Antibody Fv against a cytochrome c domain-containing protein: mutation notes

A lone arginine, with an aspartate one helical turn or so before it, gave this site its character. It sits on the target, a cytochrome c domain-containing protein from Flavobacteriia, and the binder is an antibody Fv with a heavy chain (HC) and a light chain (LC). Every structure and every effect on binding described here came from computation; nothing was measured.

Target sequence: MKTKLTTLAFIFLTLIWTSCSDSDNDEITPDPPPTSGDVTYTNSIKSIVSGNCLSCHGSSPTNGAPMSLTTYTMVKDAALNRGLITLVENGTMPKDGSLSTAQKKAFSDWKSDGYLE

Starting binder: VH: EVQLVESGGGLVQPGGSLRLSCAASGFTLSDYYMHWVRQAPGKGLEWVGWINAGYSGTNYADSVKGRFTISADTSKNTAYLQMNSLRAEDTAVYYCARDGYTSSPSTISSREDYYWGQGTLVTVSS VL: DIQMTQSPSSLSASVGDRVTITCRASQDIDHFLAWYQQKPGKAPKLLIYSADNLKSGVPSRFSGSGSGTDFTLTISSLQPEDFATYYCQQQLLLPWTFGQGTKVEIK

Predicted complex (target, then binder):
Amino acid sequence: MKTKLTTLAFIFLTLIWTSCSDSDNDEITPDPPPTSGDVTYTNSIKSIVSGNCLSCHGSSPTNGAPMSLTTYTMVKDAALNRGLITLVENGTMPKDGSLSTAQKKAFSDWKSDGYLE
Amino acid sequence: EVQLVESGGGLVQPGGSLRLSCAASGFTLSDYYMHWVRQAPGKGLEWVGWINAGYSGTNYADSVKGRFTISADTSKNTAYLQMNSLRAEDTAVYYCARDGYTSSPSTISSREDYYWGQGTLVTVSS
Amino acid sequence: DIQMTQSPSSLSASVGDRVTITCRASQDIDHFLAWYQQKPGKAPKLLIYSADNLKSGVPSRFSGSGSGTDFTLTISSLQPEDFATYYCQQQLLLPWTFGQGTKVEIK
């Protein structure tokens, strides 16, 4: 006879584990891993930029942000010509938060994979 | 041909105001970022601020923030630097410069396409 | 702000000399560095972009090298028209910042 208390204990352990590891990330999902092919703007970079960058880099840039990052071409241009990936990797951007190690790796993989859309 | 022509420099007393103009030709002002850079006599280059005329976005160096205002009139293809509460340390040649980085959502920029005007002298002296 | 420290502040050299000017950034700026030449009464003229790319029309005796924090402008054989003041500029972060300049004078 298996006890129902064991099932409740697993539920508690998973909740505790989740809260310990994710104080900087309120999203329920981890960053998409680069597991099954090239990193693209559409499959990875767009959501990272939308979630972390558009408060200042939106269609009307604010807080002294020098450019918009609202399109693939804008994000690619910033990566090629304004140091976007350098600033992400060294933590200078975003100014009001941080990216996870997996999110930073997605940018470096996107570069290595040829800045695919 | 890309050209930038600054004007409006002159002699002004401390506490005074002056407006500089940067007339652009050979390109559409609202497609690019425009900078003001100054150089005190015998000194190095100091970034003053920038404008994106397409988004009406501006940013300023701390040394001028609250005293200087950058604006643009896209119908005249001209950027402006309004300088208020002028101080002796604001004495400089003021350059406008076009950034090679474009604000166009569909264009990849070229970092070698940076253009400078010839400058206009501002002297702040009693 | 990213501070740019340029060395030397001035130098004297003869026509035909190899001239080396260094620039150090206070933090990693990758390759986002430009070199300018400025003659008296004139605006700065871009020589080198992206640390080591020669701008179109600039003589091949000019070259740039370096990445990260340490950068070098080299003039392989100094010509009479090359005496001027040279500036480095970082283009990674606003405010854009410049080295204090290196004045190159002919002996």

Numbering runs sequentially along each chain. The arginine is target Arg82, and the aspartate is target Asp77. In the starting model, HC Asp99 formed a salt bridge with Arg82, while HC Tyr101 lay across Met67, Asp77, Asn81 and Arg82. HC Ser109 hydrogen-bonded to Asp77, and HC Ile108 packed against Thr73, Lys76 and Asp77. On the loop side, HC Tyr33 and Trp50 covered Pro66, and HC Tyr55 met Pro61. The light chain gripped the far end of the site: Phe32 on Asn81, Arg82 and Gly83, Asp30 on Thr86, and Leu92 and Leu93 around Leu87. Each candidate below was compared with the parent sequence, meaning the best design up to that point.

1. The first candidate carried one mutation, HC Ser106→Thr, in the third heavy-chain loop. The serine only grazed target Thr73. The change was predicted to be harmless, ranking level with the parent sequence, which was kept. Threonine made the same glancing contact, and one extra methyl group at the edge of the interface probably had little to act on.

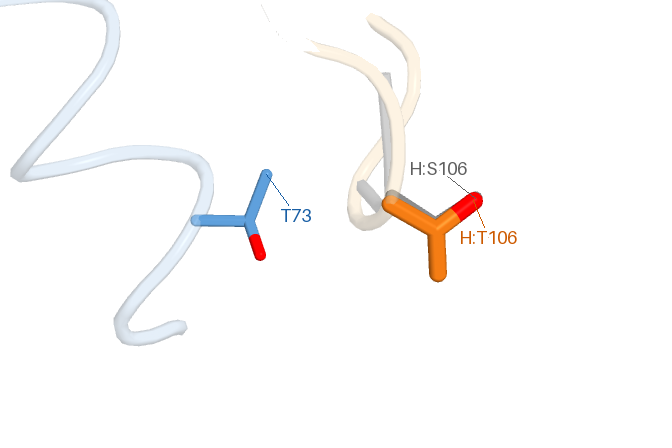
Close-up of HC Ser106→Thr beside target Thr73, with the old side chain in gray, the new one in orange and the target in blue. Each close-up shows one of several predicted models, with close polar atoms joined by dashes; some don't hold up in repeat predictions, and the text doesn't count them.

2. Four mutations came together: HC Thr102→Pro, HC Pro105→Asp, HC Ile108→Thr and LC Leu94→Pro. Thr102 had been near Asp77, Pro105 made a backbone hydrogen bond to Thr71 and packed on Met74, Ile108 covered Thr73, Lys76 and Asp77, and Leu94 touched nothing steadily. The set was predicted to be harmless overall, and the parent sequence stayed in place. Asp105 hydrogen-bonded to Thr71, but Thr108 held no steady contact, and HC Ser109 lost its hydrogen bonds to Asp77. The contacts do not explain why so much could go without a lower rank.

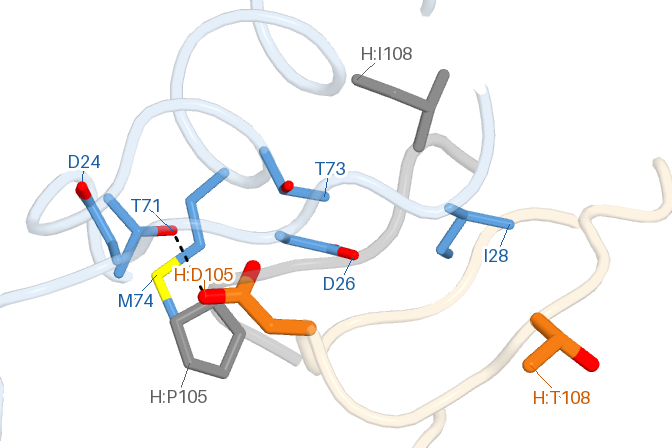
Close-up of HC Pro105→Asp and HC Ile108→Thr, the old binder laid onto the new pose, with target Asp24, Asp26, Ile28, Thr71, Thr73 and Met74.

3. Next came HC Pro105→Ser with LC Leu94→Phe. The proline still had its backbone hydrogen bond to Thr71 and its packing on Met74; the leucine was idle. This candidate ranked better and became the parent sequence. Ser105 now made a backbone hydrogen bond to Thr73, and Phe94 packed against Pro66. An aromatic ring on a proline is a plausible gain, but the pair was not separated, so neither mutation can claim the credit.

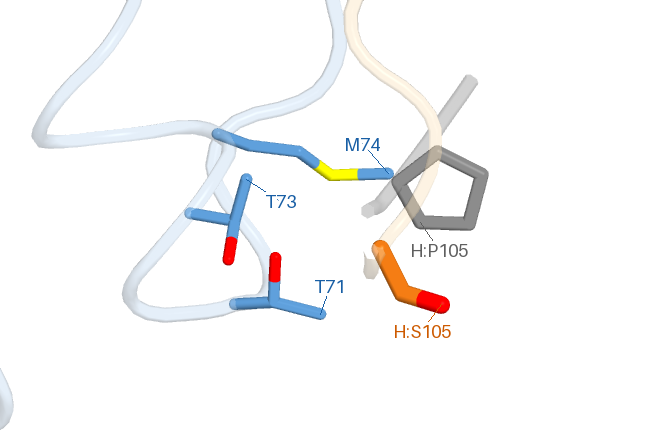
Close-up of HC Pro105→Ser with target Thr71, Thr73 and Met74.

4. HC Ser106→Thr was then tried on the new parent sequence, where the serine again just brushed Thr73. It ranked level, predicted to be harmless once more, and was not carried forward. The contact was as slight as before, which fits the idea that this position had little influence on its own.

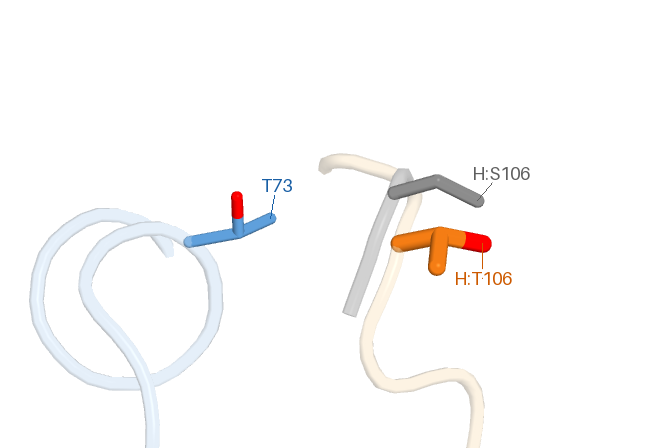
Close-up of HC Ser106→Thr in the updated parent sequence, with target Thr73.

5. This candidate combined HC Gly100→Asn, HC Ser104→Gln, HC Ser109→Val and LC Leu92→Asn. Gly100 sat near Arg82 and Ser104 near Met74, both lightly. Ser109 hydrogen-bonded to Asp77 through its side chain and to Asp77 and Asn81 through its backbone, and Leu92 packed on Gly83, Thr86 and Leu87. The set was expected to reduce affinity, and the parent sequence was retained. The model did not settle on a trustworthy arrangement, so no new contacts can be read. Valine cannot replace serine's side-chain hydrogen bond, and asparagine is a polar substitute beside Leu87; either may have contributed.

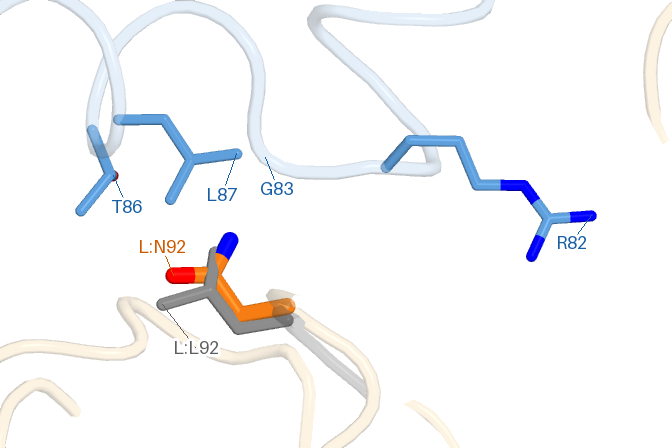
Close-up of LC Leu92→Asn with target Arg82, Gly83, Thr86 and Leu87.

6. HC Tyr32→Ser, HC Ser104→Thr, HC Ser105→Pro and HC Thr107→Gly were made together. Tyr32 had no steady contact, Ser104 and Thr107 lightly met Met74 and Thr73, and Ser105 held its backbone hydrogen bond to Thr73. The candidate ranked worse and was set aside. Pro105 packed on Met74 again but lost the bond to Thr73, the binder shifted, and HC Ile108 came away from Asp77. Regained nonpolar packing apparently did not make up for the other changes, though the grouping hides which one mattered.

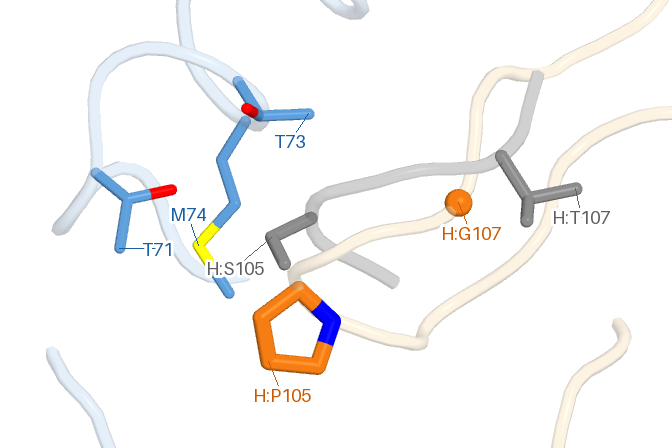
Close-up of HC Ser105→Pro and HC Thr107→Gly with target Thr71, Thr73 and Met74.

7. HC Ser103→Asn was tested alone. The serine had only a marginal contact with Met74. Predicted to be harmless, the mutation ranked level and the parent sequence was unchanged. Asn103 found no steady partner, the pose moved, and LC Leu93 lost its packing on Leu87. Why that loss carried no predicted cost is not clear from the contacts.

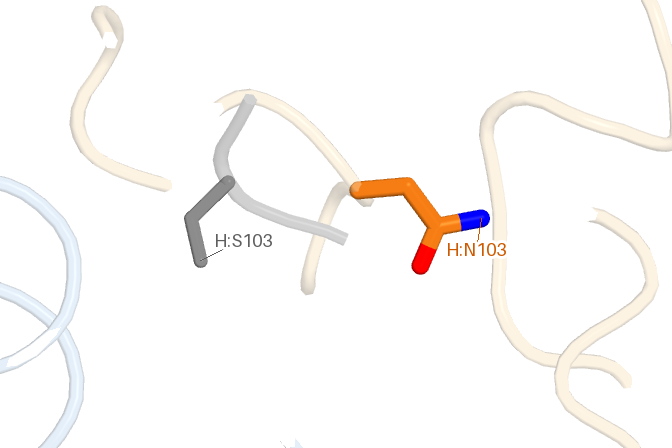
Close-up of HC Ser103→Asn, the old binder laid onto the new pose, with no target residue near enough to be drawn.

8. Four mutations were combined here: HC Ser103→Asn, HC Ser106→Thr, HC Arg111→Leu and LC Phe94→Glu. Ser103 and Ser106 made only faint contacts with Met74 and Thr73. Arg111 packed on Asn81 and hydrogen-bonded to its backbone, but lay close to the like-charged Arg82. Phe94 packed on Pro66. The candidate ranked better and replaced the parent sequence. Leu111 still packed on Asn81, HC Ile108 gained Leu80, and Glu94 touched nothing steadily. Removing a positive charge beside Arg82 may have helped. The first two mutations had each been neutral alone, but the set does not isolate Arg111→Leu from Phe94→Glu. It does show that the Phe94 contact was dispensable.

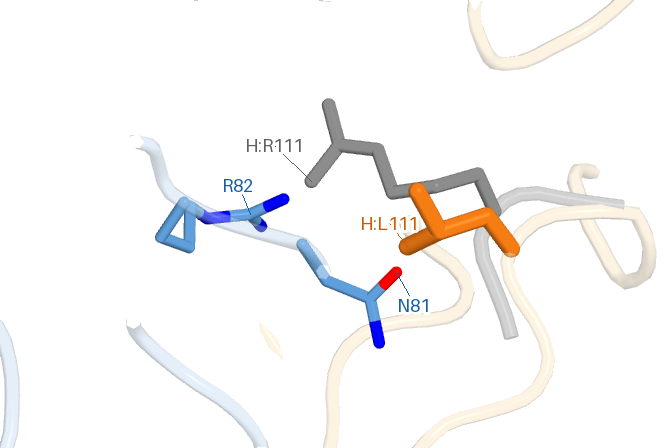
Close-up of HC Arg111→Leu with target Asn81 and Arg82.

9. A single mutation, HC Ser109→Asp, replaced the serine that hydrogen-bonded to Asp77 through both side chain and backbone. It was predicted to be strongly harmful, ranking far worse, and the parent sequence stood. Asp109 kept only weak contact with Asp77 and Asn81. The pose shifted, HC Ile108 left Thr73, and LC Asp30 lost a salt bridge with Lys111. Two negative charges facing each other is the likely reason.

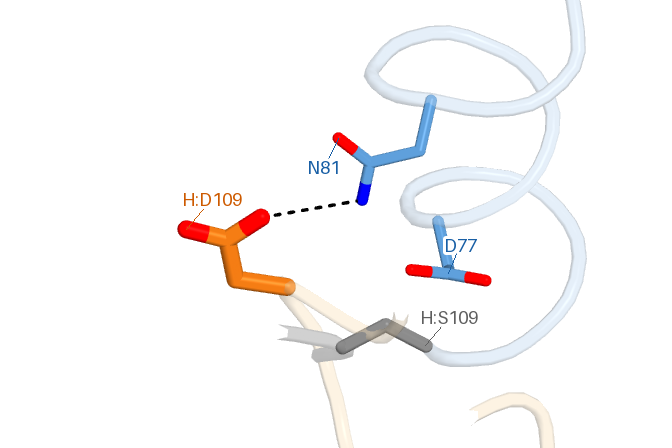
Close-up of HC Ser109→Asp with target Asp77 and Asn81.

10. LC Phe32→Met changed the side chain packed on Asn81, Arg82 and Gly83. The prediction was neutral: it ranked level, and phenylalanine remained in the parent sequence. Methionine touched the same three residues, which suggests that nonpolar bulk could serve here without an aromatic ring.

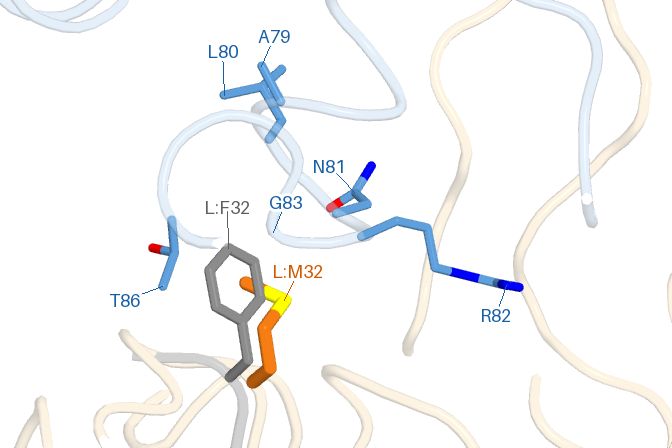
Close-up of LC Phe32→Met with target Ala79, Leu80, Asn81, Arg82, Gly83 and Thr86.

11. HC Tyr55→Trp, HC Thr102→Lys, HC Ile108→Lys and LC Phe32→Asn were introduced together. Tyr55 had packed on Pro61, Thr102 skirted Asp77, Ile108 covered Thr73, Lys76, Asp77 and Leu80, and Phe32 held Asn81, Arg82 and Gly83. The candidate ranked far worse, with a large expected loss of affinity, and was dropped. No reliable pose emerged, so the new contacts are unknown. Exchanging two nonpolar side chains, Ile108 and Phe32, for polar ones is a likely part of the cause, but the set cannot be divided.

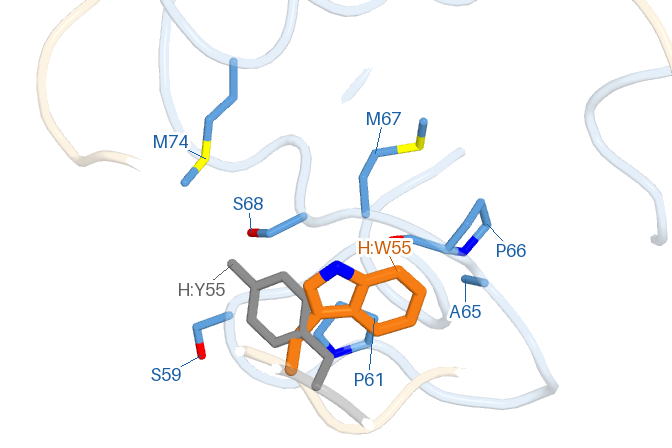
Close-up of HC Tyr55→Trp, laid onto the earlier design's pose, with target Ser59, Pro61, Ala65, Pro66, Met67, Ser68 and Met74.

12. HC Ile108→Thr came with LC Gln27→Ser. The isoleucine packed on Thr73, Lys76, Asp77 and Leu80, and the glutamine just reached Asn90. Together they were expected to reduce affinity, and the parent sequence was kept. Thr108 kept only a light touch on Asp77, Ser27 had no steady contact, and the pose shifted. Threonine's smaller nonpolar surface may be to blame, although the same substitution had been tolerated within the second candidate's set, on the starting background.

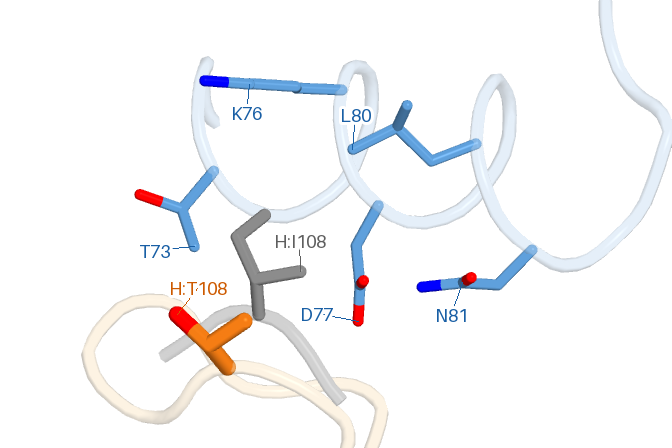
Close-up of HC Ile108→Thr with target Thr73, Lys76, Asp77, Leu80 and Asn81.

13. HC Tyr101→Asn was made alone. The tyrosine packed on Asp77, Ala78, Asn81 and Arg82 and hydrogen-bonded to the backbone of Ala78. The mutation was predicted to be harmful; it ranked worse and went no further. Asn101 packed on and hydrogen-bonded to Arg82 only, while HC Tyr33 picked up packing on Arg82. The small side chain probably could not cover the surface that the large aromatic one had.

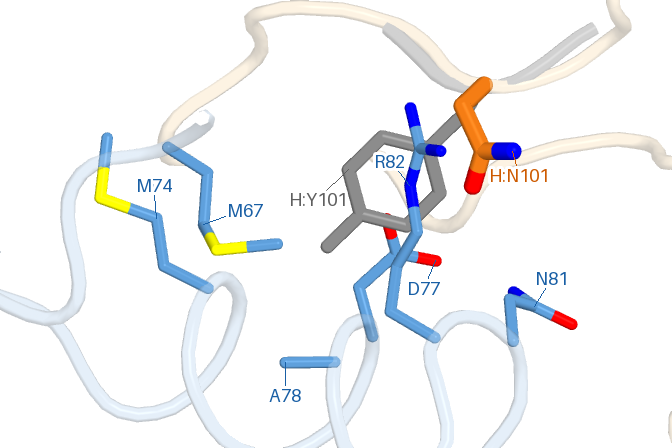
Close-up of HC Tyr101→Asn with target Met67, Met74, Asp77, Ala78, Asn81 and Arg82.

14. Four light-chain mutations followed: Asp28→Asn, Phe32→Ser, Leu92→Phe and Leu93→Val. Asp28 lay at the margin near Thr86, Phe32 packed on Asn81, Arg82 and Gly83, Leu92 on Gly83, Thr86 and Leu87, and Leu93 on Thr92. The result ranked far worse, and the parent sequence remained. Again the model gave no dependable pose. Serine's loss of nonpolar bulk at position 32 is a reasonable suspect, but the other three changes could also have mattered.

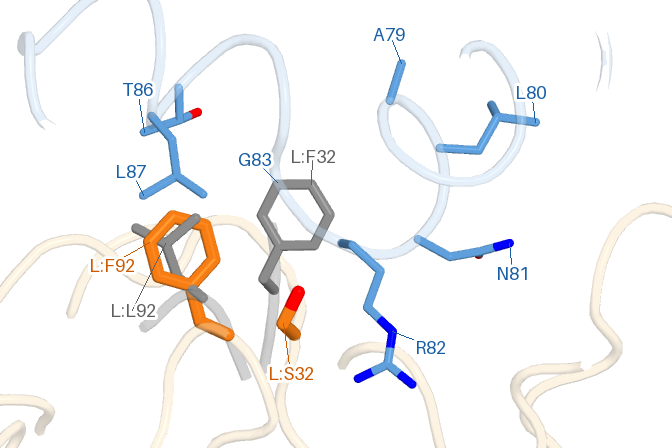
Close-up of LC Leu92→Phe and LC Phe32→Ser with target Ala79, Leu80, Asn81, Arg82, Gly83, Thr86 and Leu87.

15. HC Asn52→Arg replaced an asparagine whose side chain hydrogen-bonded to the backbone of Pro66. Alone, it was predicted to be helpful: it ranked better and was taken into the parent sequence. Arg52 itself had no steady contact. Instead HC Asn103 packed on Met67 and Ser68 and hydrogen-bonded to the backbone of Ser68. Any benefit may therefore have been indirect; the contacts do not show how the arginine brought it about.

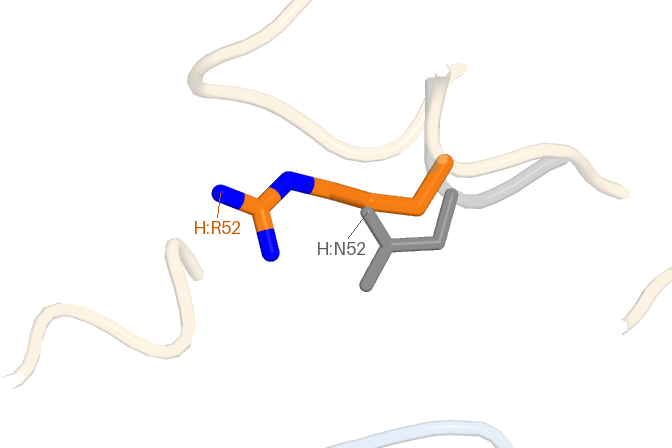
Close-up of HC Asn52→Arg, the old binder laid onto the new pose, with no target residue near enough to be drawn.

16. HC Trp50→His was paired with HC Ser109→Asn. The tryptophan packed on Pro66, and the serine hydrogen-bonded to Asp77 through side chain and backbone. The pair was predicted to be strongly harmful, ranking far worse, and was not adopted. His50 lost steady contact. Asn109 kept a side-chain hydrogen bond to Asp77, but its backbone bond moved to Asn81. Losing the large aromatic surface over Pro66 is a plausible reason, though position 109 changed too.

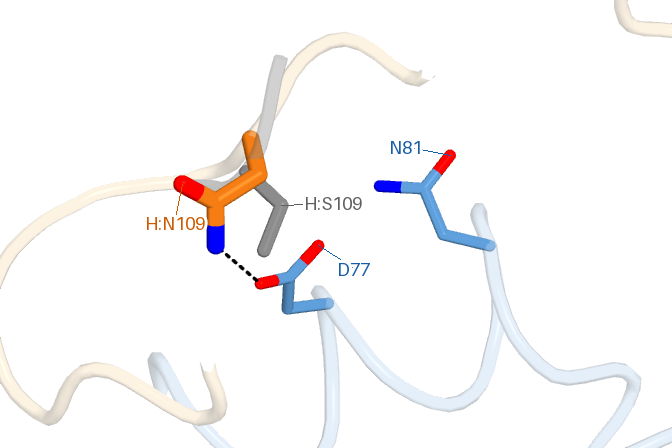
Close-up of HC Ser109→Asn with target Asp77 and Asn81.

The best design was therefore the parent sequence from candidate 15, predicted to rank far better than the start. It carried HC Asn52→Arg, Ser103→Asn, Pro105→Ser, Ser106→Thr and Arg111→Leu, with LC Leu94→Glu.

Final binder: VH: EVQLVESGGGLVQPGGSLRLSCAASGFTLSDYYMHWVRQAPGKGLEWVGWIRAGYSGTNYADSVKGRFTISADTSKNTAYLQMNSLRAEDTAVYYCARDGYTNSSTTISSLEDYYWGQGTLVTVSS VL: DIQMTQSPSSLSASVGDRVTITCRASQDIDHFLAWYQQKPGKAPKLLIYSADNLKSGVPSRFSGSGSGTDFTLTISSLQPEDFATYYCQQQLLEPWTFGQGTKVEIK

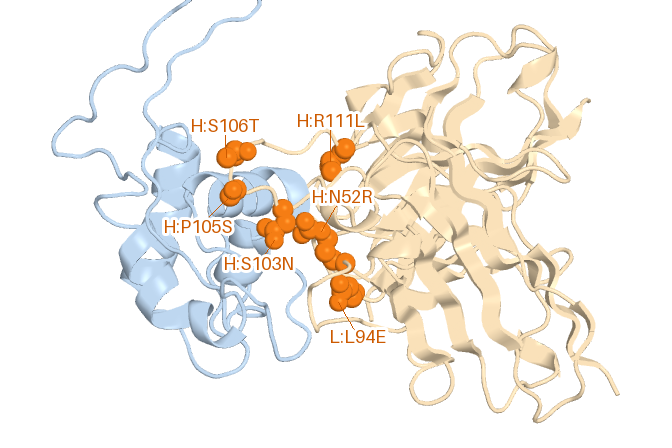
The whole final complex, with the target in pale blue, the binder in pale orange and the side chains that differ from the start shown as orange spheres.

What the predictions favored was a mostly nonpolar and aromatic surface with a few well-placed polar contacts. At HC 101, a large aromatic side chain suited the helix around Asp77 and Arg82, and asparagine was a poor substitute. At HC 109, a small side chain able to hydrogen-bond to Asp77 was favored, and a negative charge there was the clearest thing to avoid. HC 108 appeared to want nonpolar bulk across Thr73, Lys76, Asp77 and Leu80, though threonine's cost varied with its companions. Near Arg82, LC 32 accepted phenylalanine or methionine; polar replacements appeared only in failing groups. Leucine at HC 111 was compatible with a better rank, and avoiding a positive charge there is sensible but not isolated. HC Trp50 over Pro66 and LC Leu92 near Leu87 looked worth keeping, on grouped evidence only. HC Asp99 with Arg82 and LC Asp30 with Thr86 and Lys111 paired suitable charges and polarity, but neither was mutated. At the margins, HC 106 and LC 94 tolerated change, while HC 52 showed that a residue without steady contact can still alter the predicted result.